The starting design is a helical minibinder of 68 residues, set against a cytochrome P460 domain-containing protein from Hyphomicrobiales.

Target sequence: MAKSYTGGKHWAATRWKGFTQVTTQPYVSATHGGRQVQNLVNKIGLNAYKKFDDIKAVPVGSTMAKPSFTVGKDGEAKLGPLFIMEKMTKGFNADTSNWRYAAILPGGNTMGVTKATNSAGVAFCHECHVSGEDNDFLLLAPEEYRVK

Starting sequence: QSLFDRFEQFIMLMEMMAEMEEFSAKGLKLSPDQAEEFRRLLKEFRKSGFFDPEFLDEIEELFNKLVN

The predicted pose of the binder on its target:
């Protein structure tokens, strides 16, 4: 297995595997290019996130990691971007409701970070997540794949 | 320009960058056909306006190191 994402300098790239997985198995996400994804949440966000459809707000510092991959015809997985959402303090960026989005490549290079590297390239992430505004901008796995 | 189009451009750039990472790690150079395709993609990415120009400049510098 490659040393996924950990070649980079993004803080979550070296820590996300220690987050709590909140999905029971990978599932296909139509909104992430039909890739298979898992959902993980750091300790700060975990209790709030497990309200799932009843999430009102997660604490500042809550961080969600969504590793992605595709499966070839031979059954071999090919890693895709690691998608990150981090709840920042009030005042960080009103345009994203103070969410910091990031995308990190399997080799560790940063594809984009809100208000940092290639911020324009990840701006669209929030435009989709605004549909989850009543759930603190979090788009959840289908209920059948959620941990209990 | 839909969110779907922006996401498709994002994925295309991600795949290009991932391939460049692999070639660089292996000390390989792009074939002439790959290089021409990557030049075409870079032109499209710039025209799209979806990405920071300074970021695309950095990507192009990396690309140039993989061309003979």
């Amino acid at each position: 297995m490659a040393k996924s994402y950990t070649g980079g300098k993004h803080w979550a790239a070296t820590r996300w595997k220690g987050f709590t997985q909140v999905t029971t198995q990978p599932y296909v996400s139509a909104t992430h290019g039909g890739r298979q994804v898992q959902n993980l949440v750091n300790k700060i966000g975990l209790n709030a996130y497990k309200k799932f459809d009843d999430i009102k707000a997660v604490p500042v510092g809550s961080t969600m990691a969504k590793p992605s991959f595709t499966v070839g015809k031979d059954g071999e997985a090919k890693l895709g971007p690691l998608f990150i959402m981090e709840k920042m303090t009030k005042g960080f960026n009103a345009d994203t409701s103070n969410w910091r989005y990031a995308a990190i490549l399997p080799g560790g290079n940063t594809m984009g970070v809100t208000k940092a590297t290639n911020s324009a390239g990840v701006a669209f992430c929030h435009e989709c997540h605004v549909s989850g505004e009543d759930n603190d901008f979090l788009l959840l796995a289908p209920e059948e794949y959620r941990v209990k | 320009q839909s969110l779907f189009d922006r996401f498709e451009q994002f994925i295309m750039l991600m795949e290009m960058m991932a391939e460049m990472e692999e070639f660089s790690a292996k000390g390989l150079k792009l074939s002439p056909d790959q290089a021409e395709e990557f030049r075409r993609l870079l032109k499209e990415f710039r025209k799209s306006g979806f990405f920071d120009p300074e970021f695309l400049d950095e990507i192009e510098e990396l690309f140039n190191k993989l061309v003979n």

The binder's first helix lies across a largely hydrophobic surface. L3, R6, F7 and F10 gather around the target's F124, while F10, L13, M14 and M17 cover a patch that includes P81, F83, L105 and M111. Binder residues R6 and E15 form salt bridges with the target's E127 and R35, and E21 hydrogen-bonds to its N109. Further along the binder, F50, F51, D52 and F55 meet the target around N118 and G121. All structures and binding effects described here are predicted from modelled interfaces, and none is measured.

## Design 1

One would expect F10→M + M14→K + E15→Y to bind far more weakly than the starting design. No reliable pose emerges. The substitutions remove an aromatic ring from the hydrophobic patch, put a charge where methionine meets the target's P81, L105 and M111, and give up the salt bridge to R35. Any of these could be responsible.

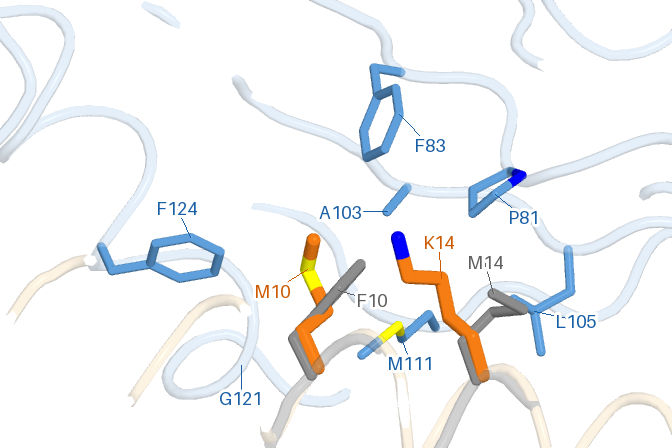
F10→M and M14→K near target P81, F83, L105, M111 and F124, with old side chains gray, new ones orange and target residues blue. These views use one predicted model apiece and draw its polar contacts as dashes; the text goes by what most predictions agree on, which may be fewer bonds.

## Design 2

With D52→E, binding probably deteriorates. The binder's D52 rests against the target's N118 and hydrogen-bonds to the backbone of S119. Glutamate keeps the charge but cannot be placed with confidence, suggesting that this loop contact needs the shorter reach of aspartate.

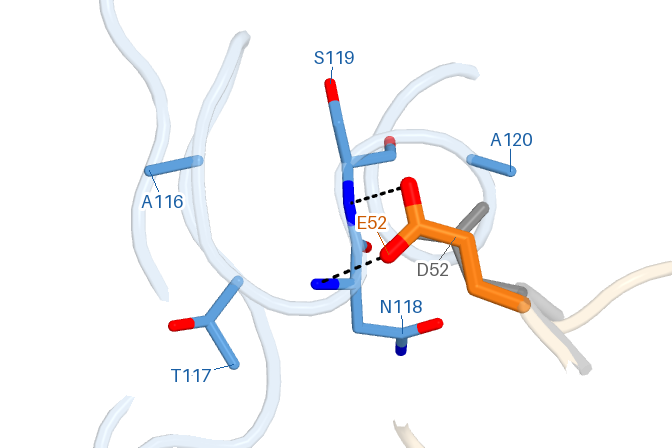
D52→E beside target T117, N118 and S119.

## Design 3

Against the starting design, L62→F ranks about equally for predicted binding. Leucine has no steady target contact from this position in the third helix, and phenylalanine only grazes the target's N109. A salt bridge appears between binder E22 and target K78, with no evident benefit.

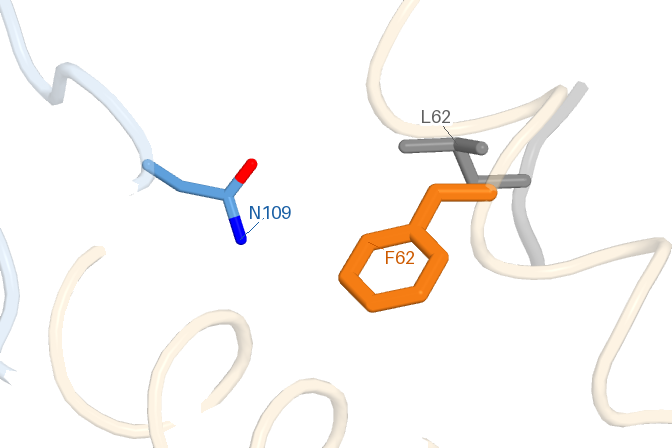
L62→F near target N109.

## Design 4

F51→L amounts to a large predicted setback. The binder's F51 lies against the target's G121, and with leucine the pose becomes uncertain. Glycine leaves the backbone exposed, and a flat ring may cover it better than a branched side chain.

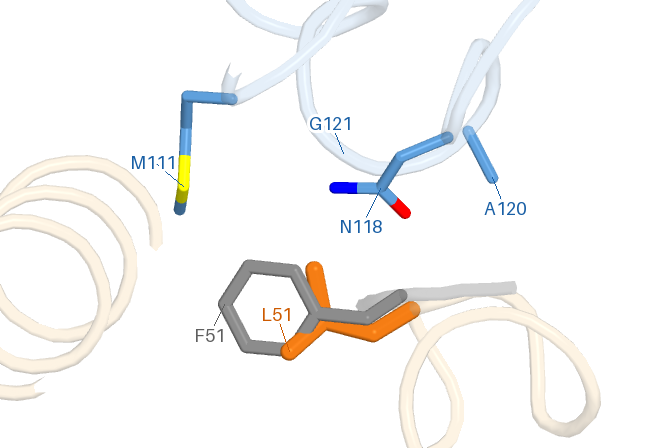
F51→L near target M111, N118, A120 and G121.

## Design 5

The computed effect of R6→H + M17→Y + E21→S is roughly neutral. Histidine still touches the target's F124 but loses the salt bridge to E127. Serine keeps a hydrogen bond to N109 while giving up glutamate's other contacts, and tyrosine reaches N109 as well as L105. Gains and losses may cancel, and the starting design remains the best so far.

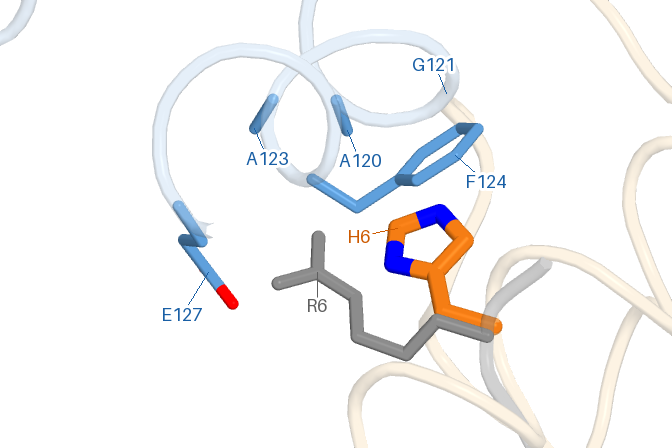
R6→H near target F124 and E127.

## Design 6

One would expect much weaker binding from F10→V + M14→W + F51→Q. The model finds no dependable pose. Two of the binder's interface rings give way to a small and a polar side chain, while a bulky tryptophan may crowd the target's P81 and L105. Their separate effects are unknown.

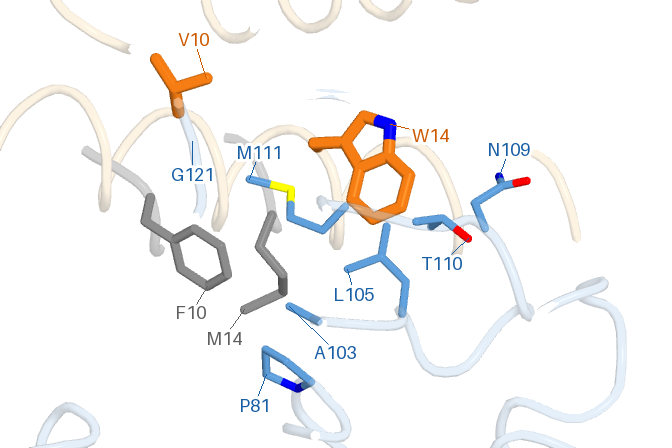
M14→W and F10→V, laid onto the earlier design's pose, near target P81, A103, L105 and M111.

## Design 7

For F10→Y, binding probably weakens. The binder's F10 sits among the target's F83, A103, M111 and F124, and the tyrosine variant has no well-defined pose. The added hydroxyl plausibly lacks room or a hydrogen-bonding partner in these nonpolar surroundings.

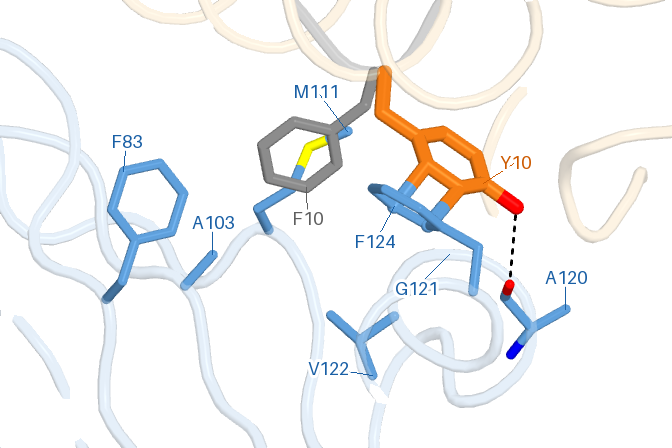
F10→Y among target F83, A103, M111 and F124.

## Design 8

Compared with the starting design, I11→F ranks higher for predicted binding. Isoleucine only brushes the target's R35, whereas phenylalanine packs against H32, G33, R35 and F83. Binder F7 also gains contact with T31. The larger ring appears to fill unused space beside the first helix, and this becomes the best design so far.

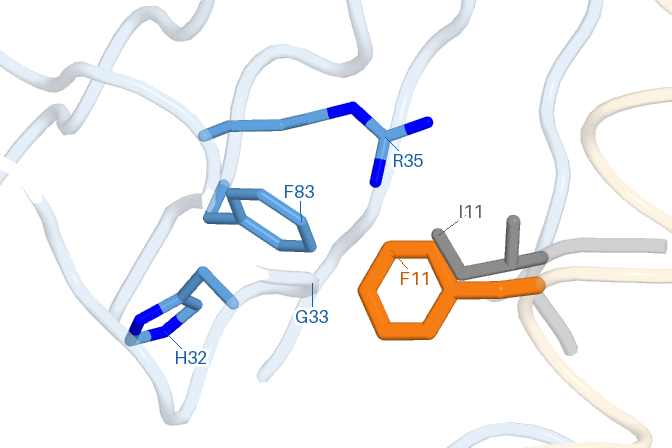
I11→F beside target H32, G33, R35 and F83.

## Design 9

M17→D + E21→D + F55→Y is, by prediction, a large setback. No trustworthy pose is found. Aspartate at 17 brings a charge to the target's hydrophobic L105 and M111, and at 21 it may fall short of the G107 and N109 backbone. Tyrosine adds a hydroxyl where F55 meets M111, T117 and N118. No single cause can be isolated.

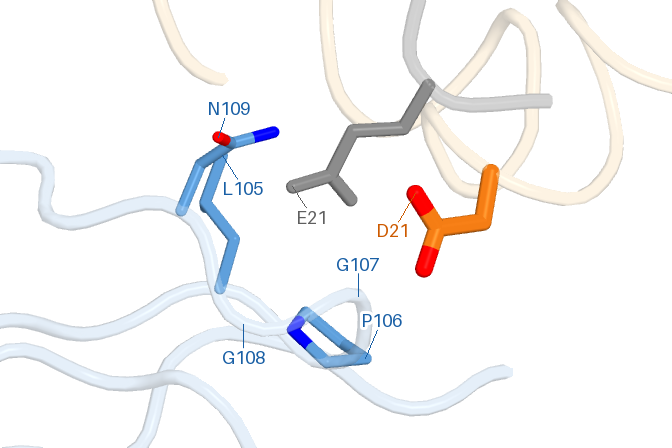
E21→D, laid onto the earlier design's pose, beside the target loop from L105 to N109.

## Design 10

The modelled effect of R6→L is strongly unfavorable. Leucine retains contact with the target's F124 but loses the salt bridge to E127, and binder F7 trades contact with G33 for C128. Histidine also lost that bridge in design 5, alongside other substitutions, without an overall penalty. The bridge alone may therefore not explain the drop, and a polar side chain may simply suit this position better.

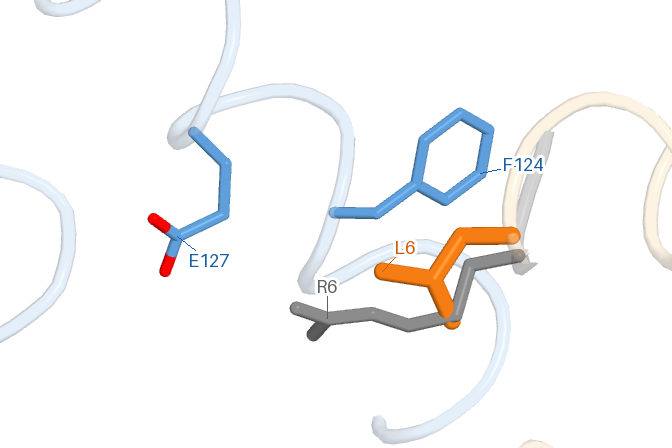
R6→L near target F124 and E127.

## Design 11

One would expect E15→Y + E21→P + F55→G to bind far more weakly than the best design so far. Its placement is uncertain. Tyrosine cannot keep the salt bridge to the target's R35, proline removes the hydrogen-bonding side chain at 21 and may distort the helix, and glycine strips away the ring that covers M111 and N118. All are plausible contributors.

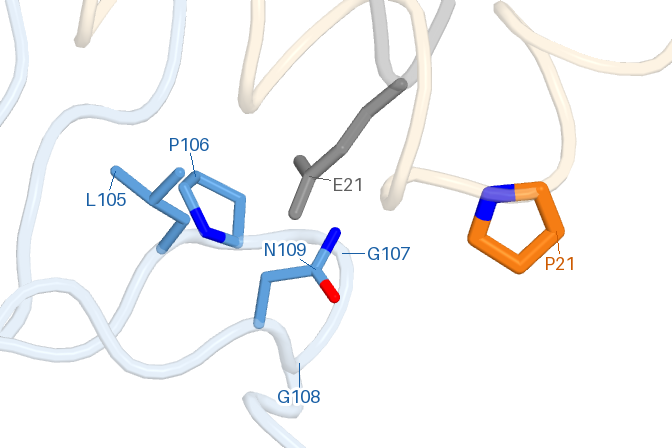
E21→P, laid onto the earlier design's pose, near target L105, G107 and N109.

## Design 12

With A18→L, binding probably improves greatly. Alanine scarcely reaches the target's L105, while leucine packs against both L105 and P106, apparently extending the hydrophobic interface along the first helix. The gain comes even though binder F7, F10 and F11 lose contact with G33, A103 and R35, respectively. L18 joins F11 in the best design so far.

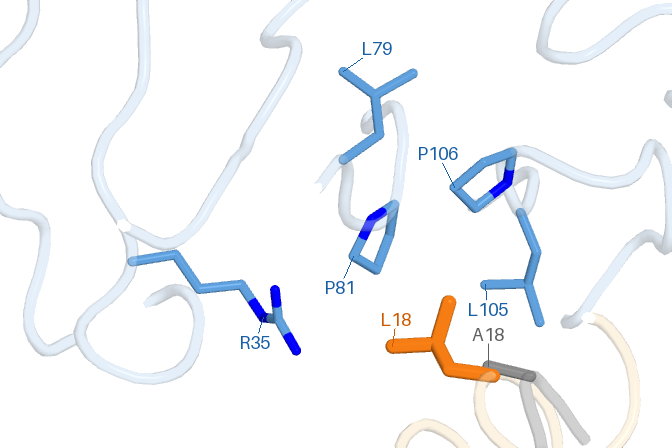
A18→L near target P81, L105 and P106.

## Design 13

Set against the best design so far, F7→M + M14→V + E58→K ranks higher for predicted binding. Methionine at 7 keeps the contacts with the target's T31 and F124, valine keeps those with P81 and M111, and neither residue at 58 has a steady target contact. Binder M17 gains N109, while F10 loses F83. These small shifts do not explain the improvement or assign it to one substitution, and all three are carried forward.

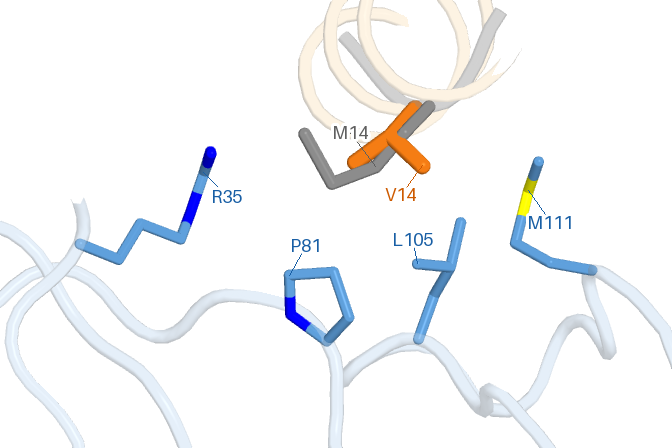
M14→V near target P81, L105 and M111.

## Design 14

F50→Y comes out as a neutral change in the prediction. Either ring makes only glancing contact with the target's A120 and G121, so the hydroxyl presumably has little to gain or disturb. F50 is retained.

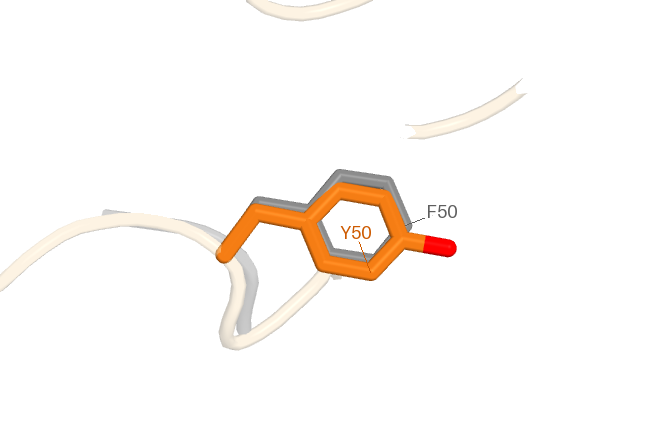
F50→Y, with no target residue close enough to be drawn.

## Design 15

Q9→A + E15→D + L62→F has essentially no computed effect on binding. Position 9 makes no steady target contact, aspartate preserves the salt bridge to the target's R35, and position 62 remains at the margin of N109. The bridge seems to tolerate either acid, and the best design so far is unchanged.

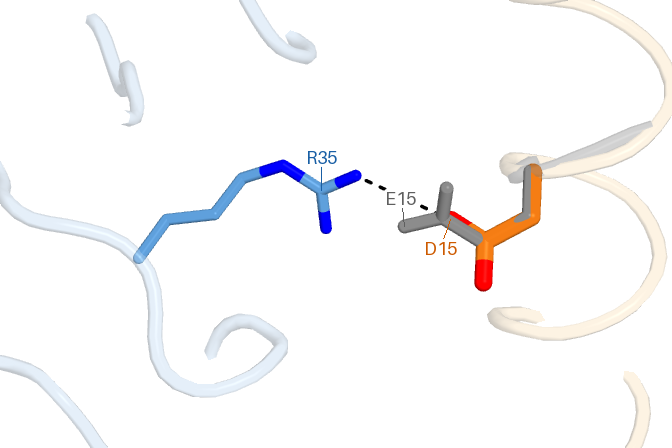
E15→D beside target R35.

## Design 16

One would expect L13→F + L18→A + L62→R to bind much more weakly than the best design so far. Phenylalanine keeps contact with the target's M111 and arginine hydrogen-bonds to N109, but alanine gives up L105 and P106. Binder V14 and M17 lose M111, and M17 loses N109, although F10 and F11 recover earlier contacts. Design 12 makes the loss of L18 a likely cause, though the other substitutions may contribute.

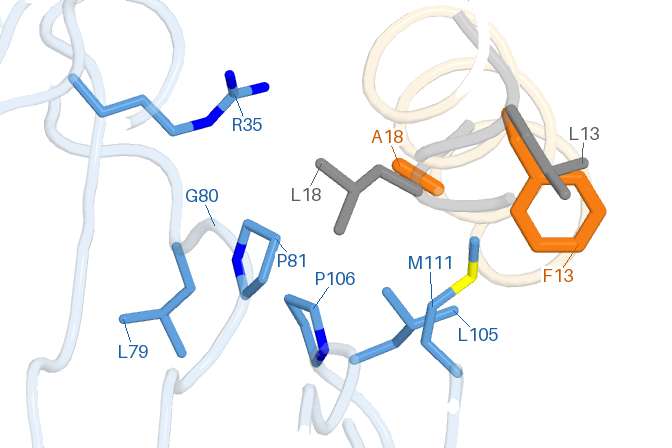
L18→A and L13→F near target P81, L105, P106 and M111.

## Design 17

With L62→F alone, binding probably stays about the same. Both side chains merely skim the target's N109, which suggests, as in design 3, that extra bulk here adds little. L62 stays.

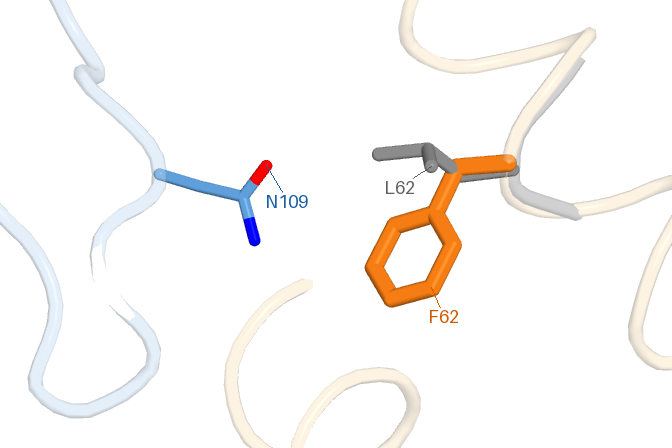
L62→F next to target N109.

## The resulting interface

The best design overall is design 13, which carries F7→M + I11→F + M14→V + A18→L + E58→K. It has a confidently modelled interface and is predicted to bind far better than the starting design.

Final sequence: QSLFDRMEQFFMLVEMMLEMEEFSAKGLKLSPDQAEEFRRLLKEFRKSGFFDPEFLDKIEELFNKLVN

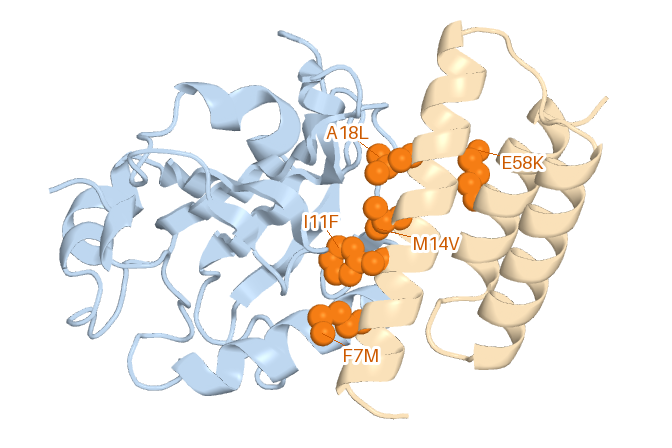
The whole final complex, with the target pale blue, the binder pale orange and the side chains that differ from the start as orange spheres.

The predictions favor a continuous hydrophobic face on the binder's first helix. The clearest gains come from an aromatic ring at 11, against the target's H32, G33 and F83, and a leucine at 18, against L105 and P106. Phenylalanine is preferred at 10, beside M111 and F124, while medium-sized nonpolar side chains serve at 7, 13, 14 and 17. Beyond this helix, the favored design keeps F51 over the target's G121, the short D52 at N118 and S119, and F55 against M111.

Around this core, the models favor arginine at 6 facing the target's E127, an acid at 15 facing R35 and a hydrogen-bonding side chain at 21 facing N109. Positions 9, 50 and 62 appear to offer little. The predictions argue against tyrosine at 10, leucine at 6 or 51, glutamate at 52 and alanine at 18. Charges within the hydrophobic face and proline in the first helix also look risky, although they are tested only in combination.